# Designing a nanobody against a ThiS family protein

The target is a ThiS family protein from Pelotomaculum: MGSEPASPITVKFKSYVTPSEHVEGFESGKEFPLKLRAAITLEELVQQLFSKNRNHIGFKVVNGKVVKDKVLSDGDLIEIYRLMGGG

The starting nanobody, numbered sequentially along its chain: QVQLVESGGGLVQAGGSLRLSCAASGYTSSIIYYGWFRQAPGKEREGVAAMRAGDGRTLYADSVKGRFTISRDKGKNTVYLQMDSLKPEDTATYYCAAISRDDGGEPTDHWGQGTQVTVSS

Predicted starting complex, target first:
Amino acid sequence: MGSEPASPITVKFKSYVTPSEHVEGFESGKEFPLKLRAAITLEELVQQLFSKNRNHIGFKVVNGKVVKDKVLSDGDLIEIYRLMGGG
Amino acid sequence: QVQLVESGGGLVQAGGSLRLSCAASGYTSSIIYYGWFRQAPGKEREGVAAMRAGDGRTLYADSVKGRFTISRDKGKNTVYLQMDSLKPEDTATYYCAAISRDDGGEPTDHWGQGTQVTVSS
């Protein structure tokens, strides 16, 4: 550990929207641990994982609370819920 | 397939209450969660509340937490949104949605027609 470097964090990630980017360990609707850099925000994570299909996301949820954004912390439970228009 | 029909919208004064209903029919056993969404003119659609079908866990947007309550009857075919302490900024078209999933398949979303809620000052 360097004198100032923030430690990586591990979140619990579950998504009903399949990331447009490759995500090791992902299965639709299954919670899995995801290692992230310190201080990453939910919006930064979404941009990294869903770069081509962000419009499929209906709810972004952290620790049971629907949010627009949040600086993510170690142990956060992140759930991505689907929204798509039309039948 | 799943069909959703909303009702209960209308005009109400600020501070008032409304209860929206969403009757689900068809292949409802595949539903994994219900949601209420809203969209005001010129604004993006936003999630308001959701309920997981399996365990009934509820989720709320910060802007409505403590004022709105999502619930479901014991038959599990009707989902409600009780809206209390309404504010003019709650004015929007409200949509019921359900997300379904067959074993091994991708989730599919289903939407109602929308019901208008107008809150006057």

All structures and outcomes here are computed predictions, not laboratory measurements.

## Arg52Tyr, Leu59Phe and Arg101Gln

Problem: How does the starting design, our first incumbent, respond to Arg52Tyr and Leu59Phe in CDR2 with Arg101Gln in CDR3?

Solution: The mutant ranks lower and has no reliable pose. In the incumbent, Arg52 forms a salt bridge with target Glu79, Leu59 rests on target Val61, Gly64 and Tyr81, and Arg101 hydrogen-bonds to the target's Ser28 backbone. Which change matters is unclear.

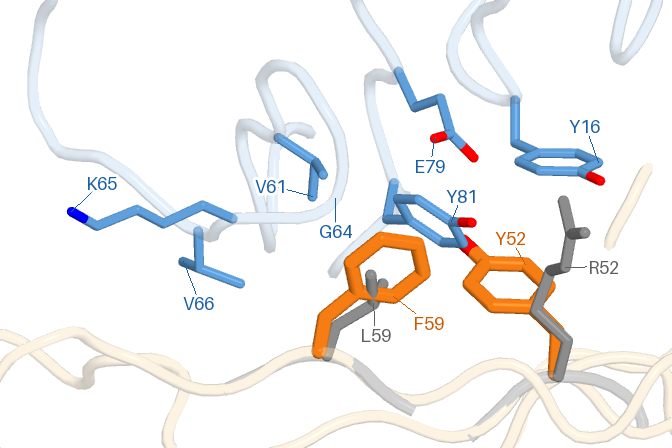
Leu59Phe and Arg52Tyr overlaid on the earlier pose near target Val61, Glu79 and Tyr81, with old side chains gray, new ones orange and target residues blue. The close-ups each come from a single predicted structure, whose polar contacts are dashed; the text goes by what most predictions agree on, which may be fewer bonds.

## Arg52Phe, Thr108Ile and Asp109Tyr

Problem: What happens when Arg52Phe accompanies Thr108Ile and Asp109Tyr in CDR3?

Solution: This is a poorer predicted binder, and its placement is uncertain. Thr108 only grazes the target, but removing Asp109's salt bridge to target Arg82 may be costly.

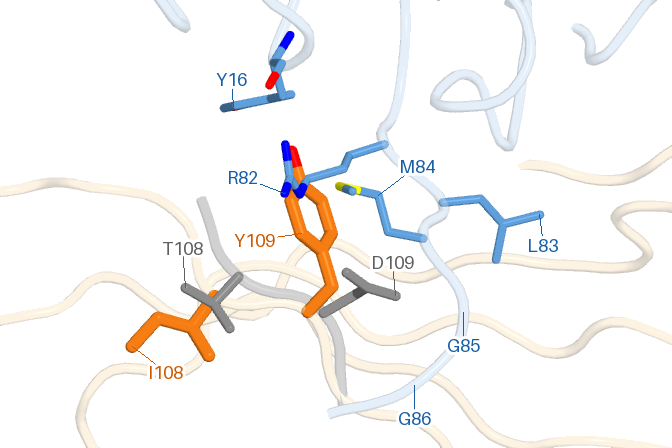
Asp109Tyr and Thr108Ile overlaid on the earlier pose near target Arg82 and Met84.

## Ala97Phe and Ile99Val

Problem: What comes of enlarging one CDR3 residue and trimming another, with Ala97Phe and Ile99Val?

Solution: The modelled interface improves, making this mutant the incumbent. Val99 keeps Ile99's packing against target Arg82, which Phe97 now brushes. Binder Arg45 also reaches target Met84. A snugger fit is plausible, though neither mutation can be credited alone.

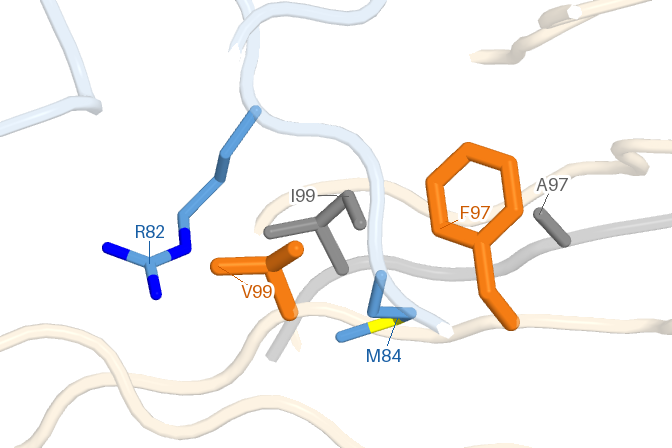
Ile99Val and Ala97Phe beside target Arg82 and Met84.

## Ile32Gln, Arg52Gln and Leu59Pro

Problem: How does Ile32Gln in CDR1 fare alongside Arg52Gln and Leu59Pro?

Solution: Predicted affinity falls. Gln32 still meets target Tyr16, and Gln52 hydrogen-bonds to target Lys14, Glu79 and Tyr81. However, Pro59 loses Leu59's contact with target Val66, and binder Arg101 releases target Ser28. The new hydrogen bonds apparently fail to compensate.

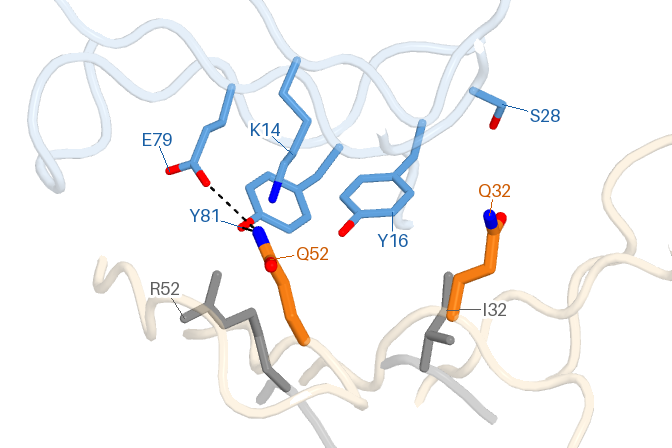
Arg52Gln and Ile32Gln with target Lys14, Tyr16, Glu79 and Tyr81.

## Leu59Phe, Phe97Leu and His110Phe

Problem: Where does Leu59Phe, combined with Phe97Leu and His110Phe in CDR3, rank?

Solution: About level with the incumbent, which stays. The binder's new Phe59 adds contact with the target's own Phe59, Leu97 meets target Leu83, and position 110 remains out of contact. Binder Arg57 loses a salt bridge to target Glu79, so gains and losses may cancel.

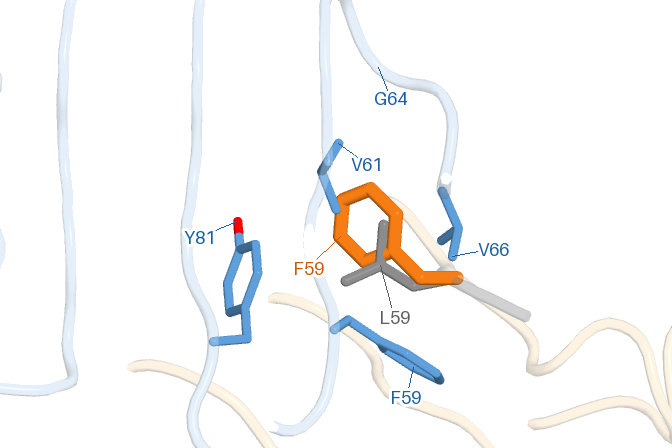
Leu59Phe among target Phe59, Val61, Val66 and Tyr81.

## Gly35Asp, Ala50Ile and Arg52Val

Problem: What follows from Gly35Asp in CDR1 with Ala50Ile and Arg52Val in CDR2?

Solution: The mutant ranks far higher and becomes the incumbent. Ile50 spans target Phe59 and Tyr81, where alanine reached only Phe59. Val52 removes a positive charge near target Lys14, although binder Arg57 now lies close to that lysine. Asp35 lightly touches target Phe59 and Arg82. Fuller hydrophobic packing may contribute, but the three effects are entangled.

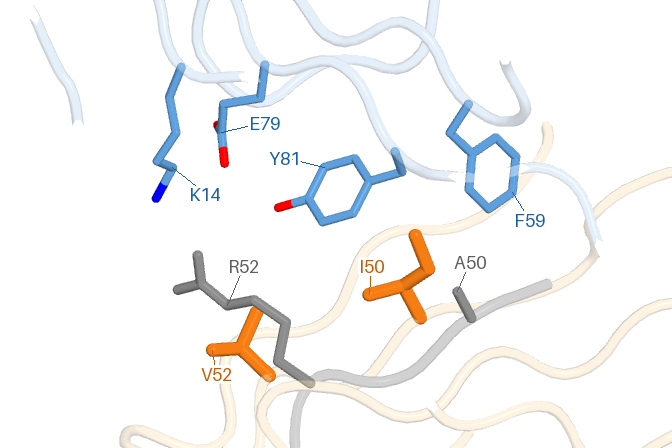
Arg52Val and Ala50Ile with target Lys14, Phe59 and Tyr81.

## Tyr33Ile, Arg57Ser and Asp109Ala

Problem: What do Tyr33Ile, Arg57Ser and Asp109Ala, one in each CDR, do together?

Solution: The modelled interface deteriorates sharply, leaving no dependable pose. In the incumbent, Tyr33 lies against target Tyr16 and Tyr81 and hydrogen-bonds to the Arg82 backbone. Arg57 and Asp109 pair with target Glu79 and Arg82, respectively. The shorter, uncharged replacements probably remove too many anchors.

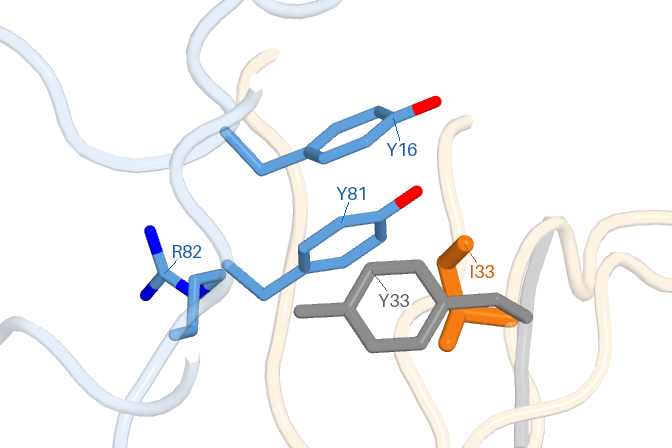
Tyr33Ile overlaid on the earlier pose near target Tyr16, Tyr81 and Arg82.

## Ile32Met, Tyr33Val and Pro107Ser

Problem: How do Ile32Met and Tyr33Val in CDR1 combine with Pro107Ser in CDR3?

Solution: They give a much poorer predicted binder that cannot be placed with confidence. Tyr33's ring is gone again, and serine offers less nonpolar surface than Pro107, which rests on target Ser28 and Arg82. Either change, or replacing Ile32 beside target Tyr16, could contribute.

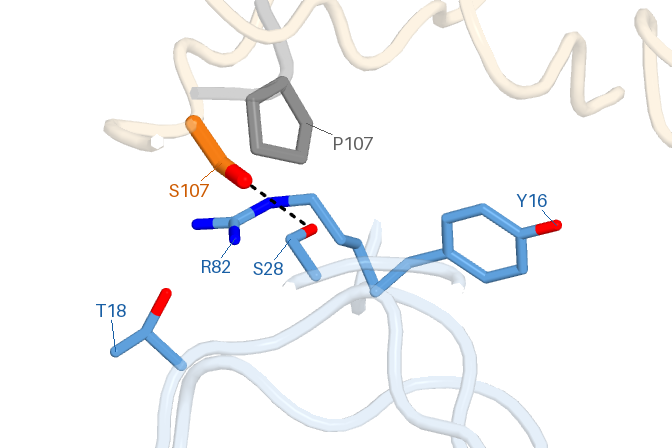
Pro107Ser with target Tyr16, Ser28 and Arg82.

## Pro107Leu

Problem: What does Pro107Leu do by itself?

Solution: Predicted affinity rises, and the mutant takes over as incumbent. Leucine keeps proline's contacts with target Ser28 and Arg82 and also reaches Tyr16. Its longer hydrophobic side chain likely helps by covering part of that ring.

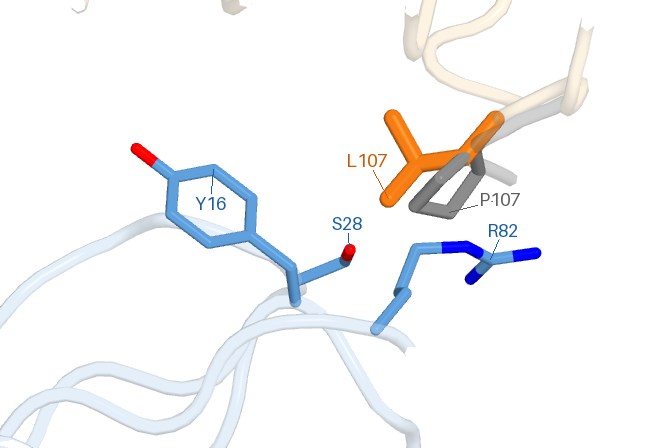
Pro107Leu beside target Tyr16, Ser28 and Arg82.

## Phe97Arg

Problem: How does Phe97Arg, at the base of CDR3, compare?

Solution: It is predicted to weaken binding greatly. Phe97 packs against target Arg82 and Met84. Arginine keeps the Met84 contact and hydrogen-bonds to the target backbone at Arg82 and Leu83, but brings its positive charge close to Arg82's. Repulsion and lost packing probably outweigh those bonds.

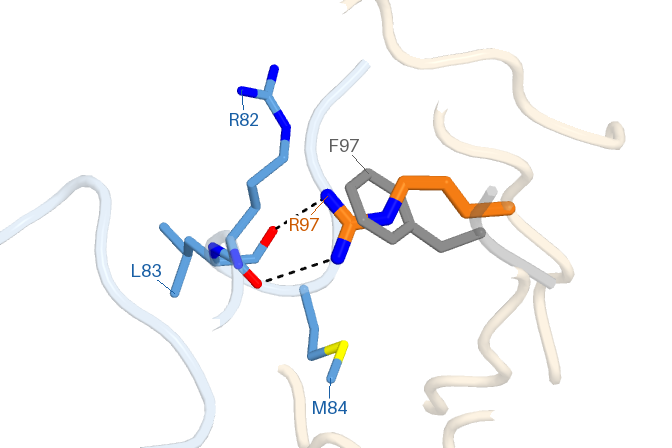
Phe97Arg with target Arg82, Leu83 and Met84.

## Tyr33Phe, Arg101Lys and Leu107His

Problem: What is the effect of Tyr33Phe, Arg101Lys and Leu107His?

Solution: The mutant ranks far lower. Phe33 retains the aromatic packing but, lacking a hydroxyl, loses the hydrogen bond to the target's Arg82 backbone. Lys101 no longer holds target Ser28, while His107 hydrogen-bonds to Ser28 but leaves Arg82. Even conservative swaps can erase specific bonds, though the blame cannot be divided here.

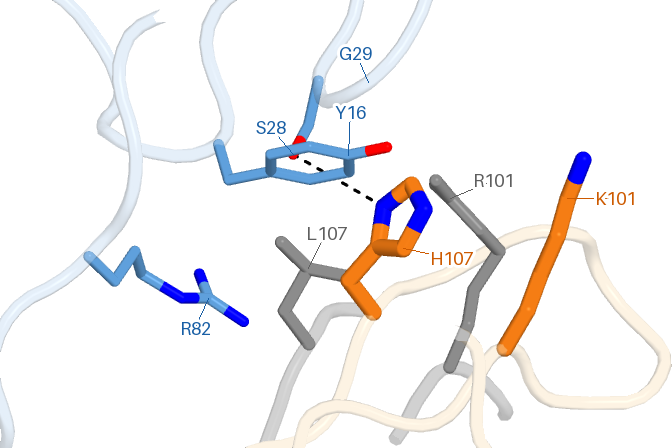
Leu107His and Arg101Lys near target Tyr16, Ser28 and Arg82.

## Val99Gly and Arg101Asn

Problem: What happens when Val99Gly and Arg101Asn shorten two CDR3 residues?

Solution: Predicted affinity falls steeply. Neither position keeps a lasting contact: Val99's packing on target Arg82 and Arg101's bond to the Ser28 backbone both disappear. Glycine may also loosen the loop.

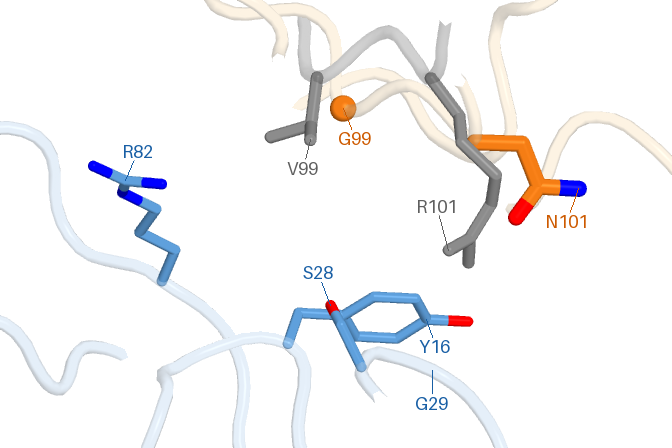
Arg101Asn and Val99Gly near target Ser28 and Arg82.

## Asp35Gly

Problem: Does it matter if Asp35Gly restores the starting residue?

Solution: Yes, the modelled interface deteriorates markedly. Asp35 only skims target Phe59 and Arg82, which hardly explains so large an effect. With glycine, binder Arg45 and Tyr95 also lose packing on target Met84. Aspartate may support the surrounding structure or complement Arg82's charge.

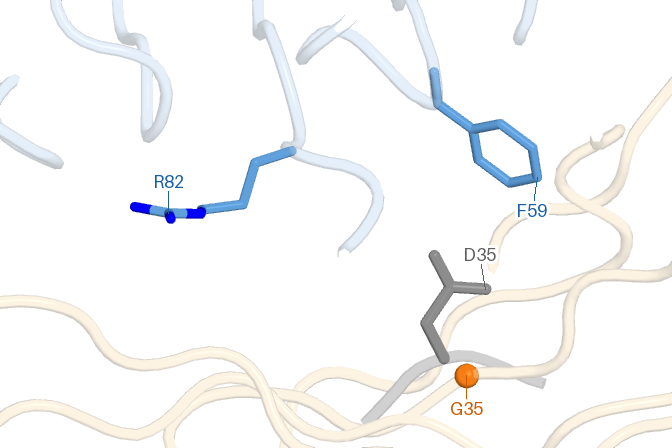
Asp35Gly with target Phe59 and Arg82.

## Asp109Glu

Problem: What does lengthening an acidic CDR3 side chain with Asp109Glu do?

Solution: Predicted affinity is essentially unchanged, so the incumbent remains. Glu109 keeps the salt bridge to target Arg82 and adds packing there, while binder Val99 loses its own. Either acid seems to serve.

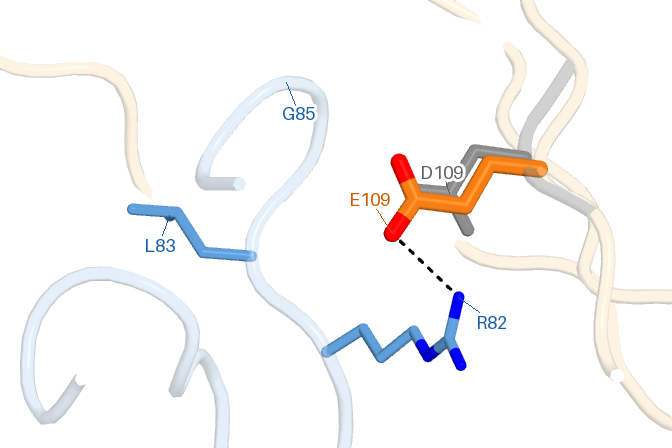
Asp109Glu beside target Arg82, Leu83 and Gly85.

## Asp35Glu and Phe97Leu

Problem: How does the same lengthening in Asp35Glu fare when paired with Phe97Leu?

Solution: This mutant is a far poorer predicted binder. Glu35 grazes target Arg82 and Leu83 instead of Phe59 and Arg82, and Leu97 keeps target Met84 but loses Arg82. Charge alone may not suffice at position 35, although the lost ring at 97 could equally be responsible.

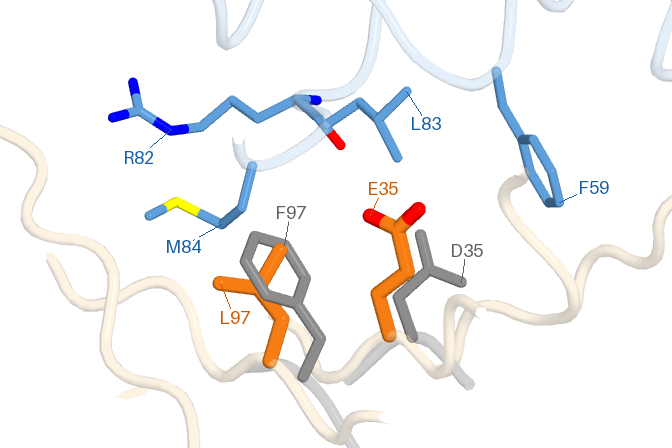
Phe97Leu and Asp35Glu with target Phe59, Arg82, Leu83 and Met84.

## Tyr33Glu, Leu59Pro and Asp109Arg

Problem: What results from Tyr33Glu, Leu59Pro and Asp109Arg?

Solution: The mutant ranks much lower, with no trustworthy pose. Plausible causes include losing Tyr33's ring, distorting the strand that holds Leu59 against target Val61, and replacing target Arg82's acidic partner with a like charge.

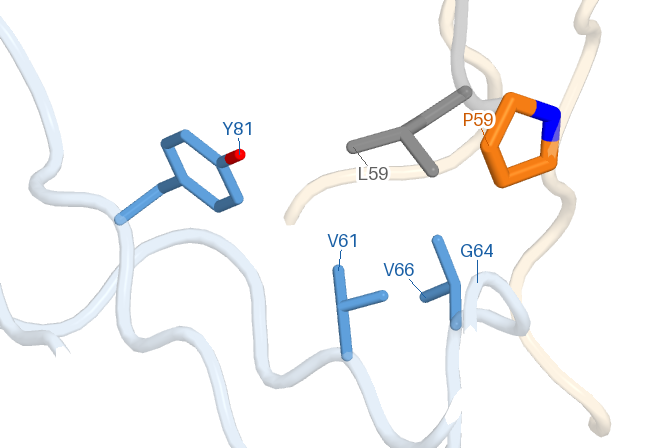
Leu59Pro near target Val61, Gly64, Val66 and Tyr81.

## What the target wants

The best design carries Gly35Asp, Ala50Ile, Arg52Val, Ala97Phe, Ile99Val and Pro107Leu. It ranks far higher than the start and has a confidently modelled interface.

Its sequence: QVQLVESGGGLVQAGGSLRLSCAASGYTSSIIYYDWFRQAPGKEREGVAIMVAGDGRTLYADSVKGRFTISRDKGKNTVYLQMDSLKPEDTATYYCFAVSRDDGGELTDHWGQGTQVTVSS

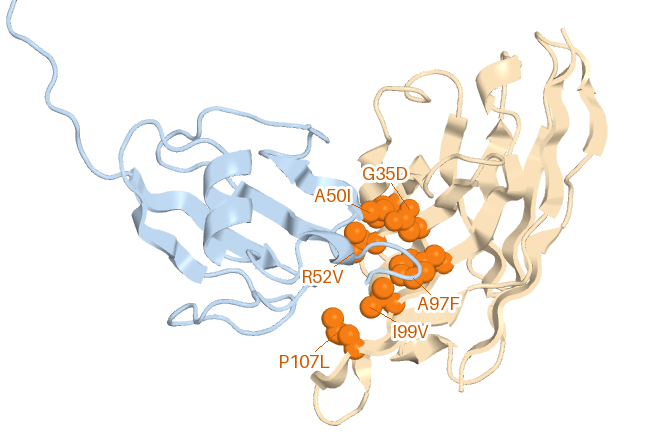
The whole final complex, with the target pale blue, the binder pale orange and side chains that differ from the start as orange spheres.

The predictions favor surrounding target Arg82 with nonpolar packing from binder Phe97, Val99 and Leu107, plus an acid, Asp or Glu, at 109. Leu107 also covers target Tyr16. Single mutations support leucine over proline at 107, phenylalanine over arginine at 97, and aspartate over glycine at 35, despite that aspartate's light contact.

On the target's strands, they favor hydrophobic residues at binder positions 50 and 59 against Phe59, Val61 and Tyr81, with Arg57 pairing with Glu79. Binder framework residues Phe37, Arg45, Tyr95 and Trp111 enclose target Met84. Tyr33 and Arg101, which hydrogen-bond to the target's backbone, appear worth keeping: every mutant replacing either ranks lower, though always with other mutations present.

The predictions argue against adding positive charge beside target Arg82, stripping side chains to glycine at 35 or 99, and trading nonpolar packing for extra hydrogen bonds.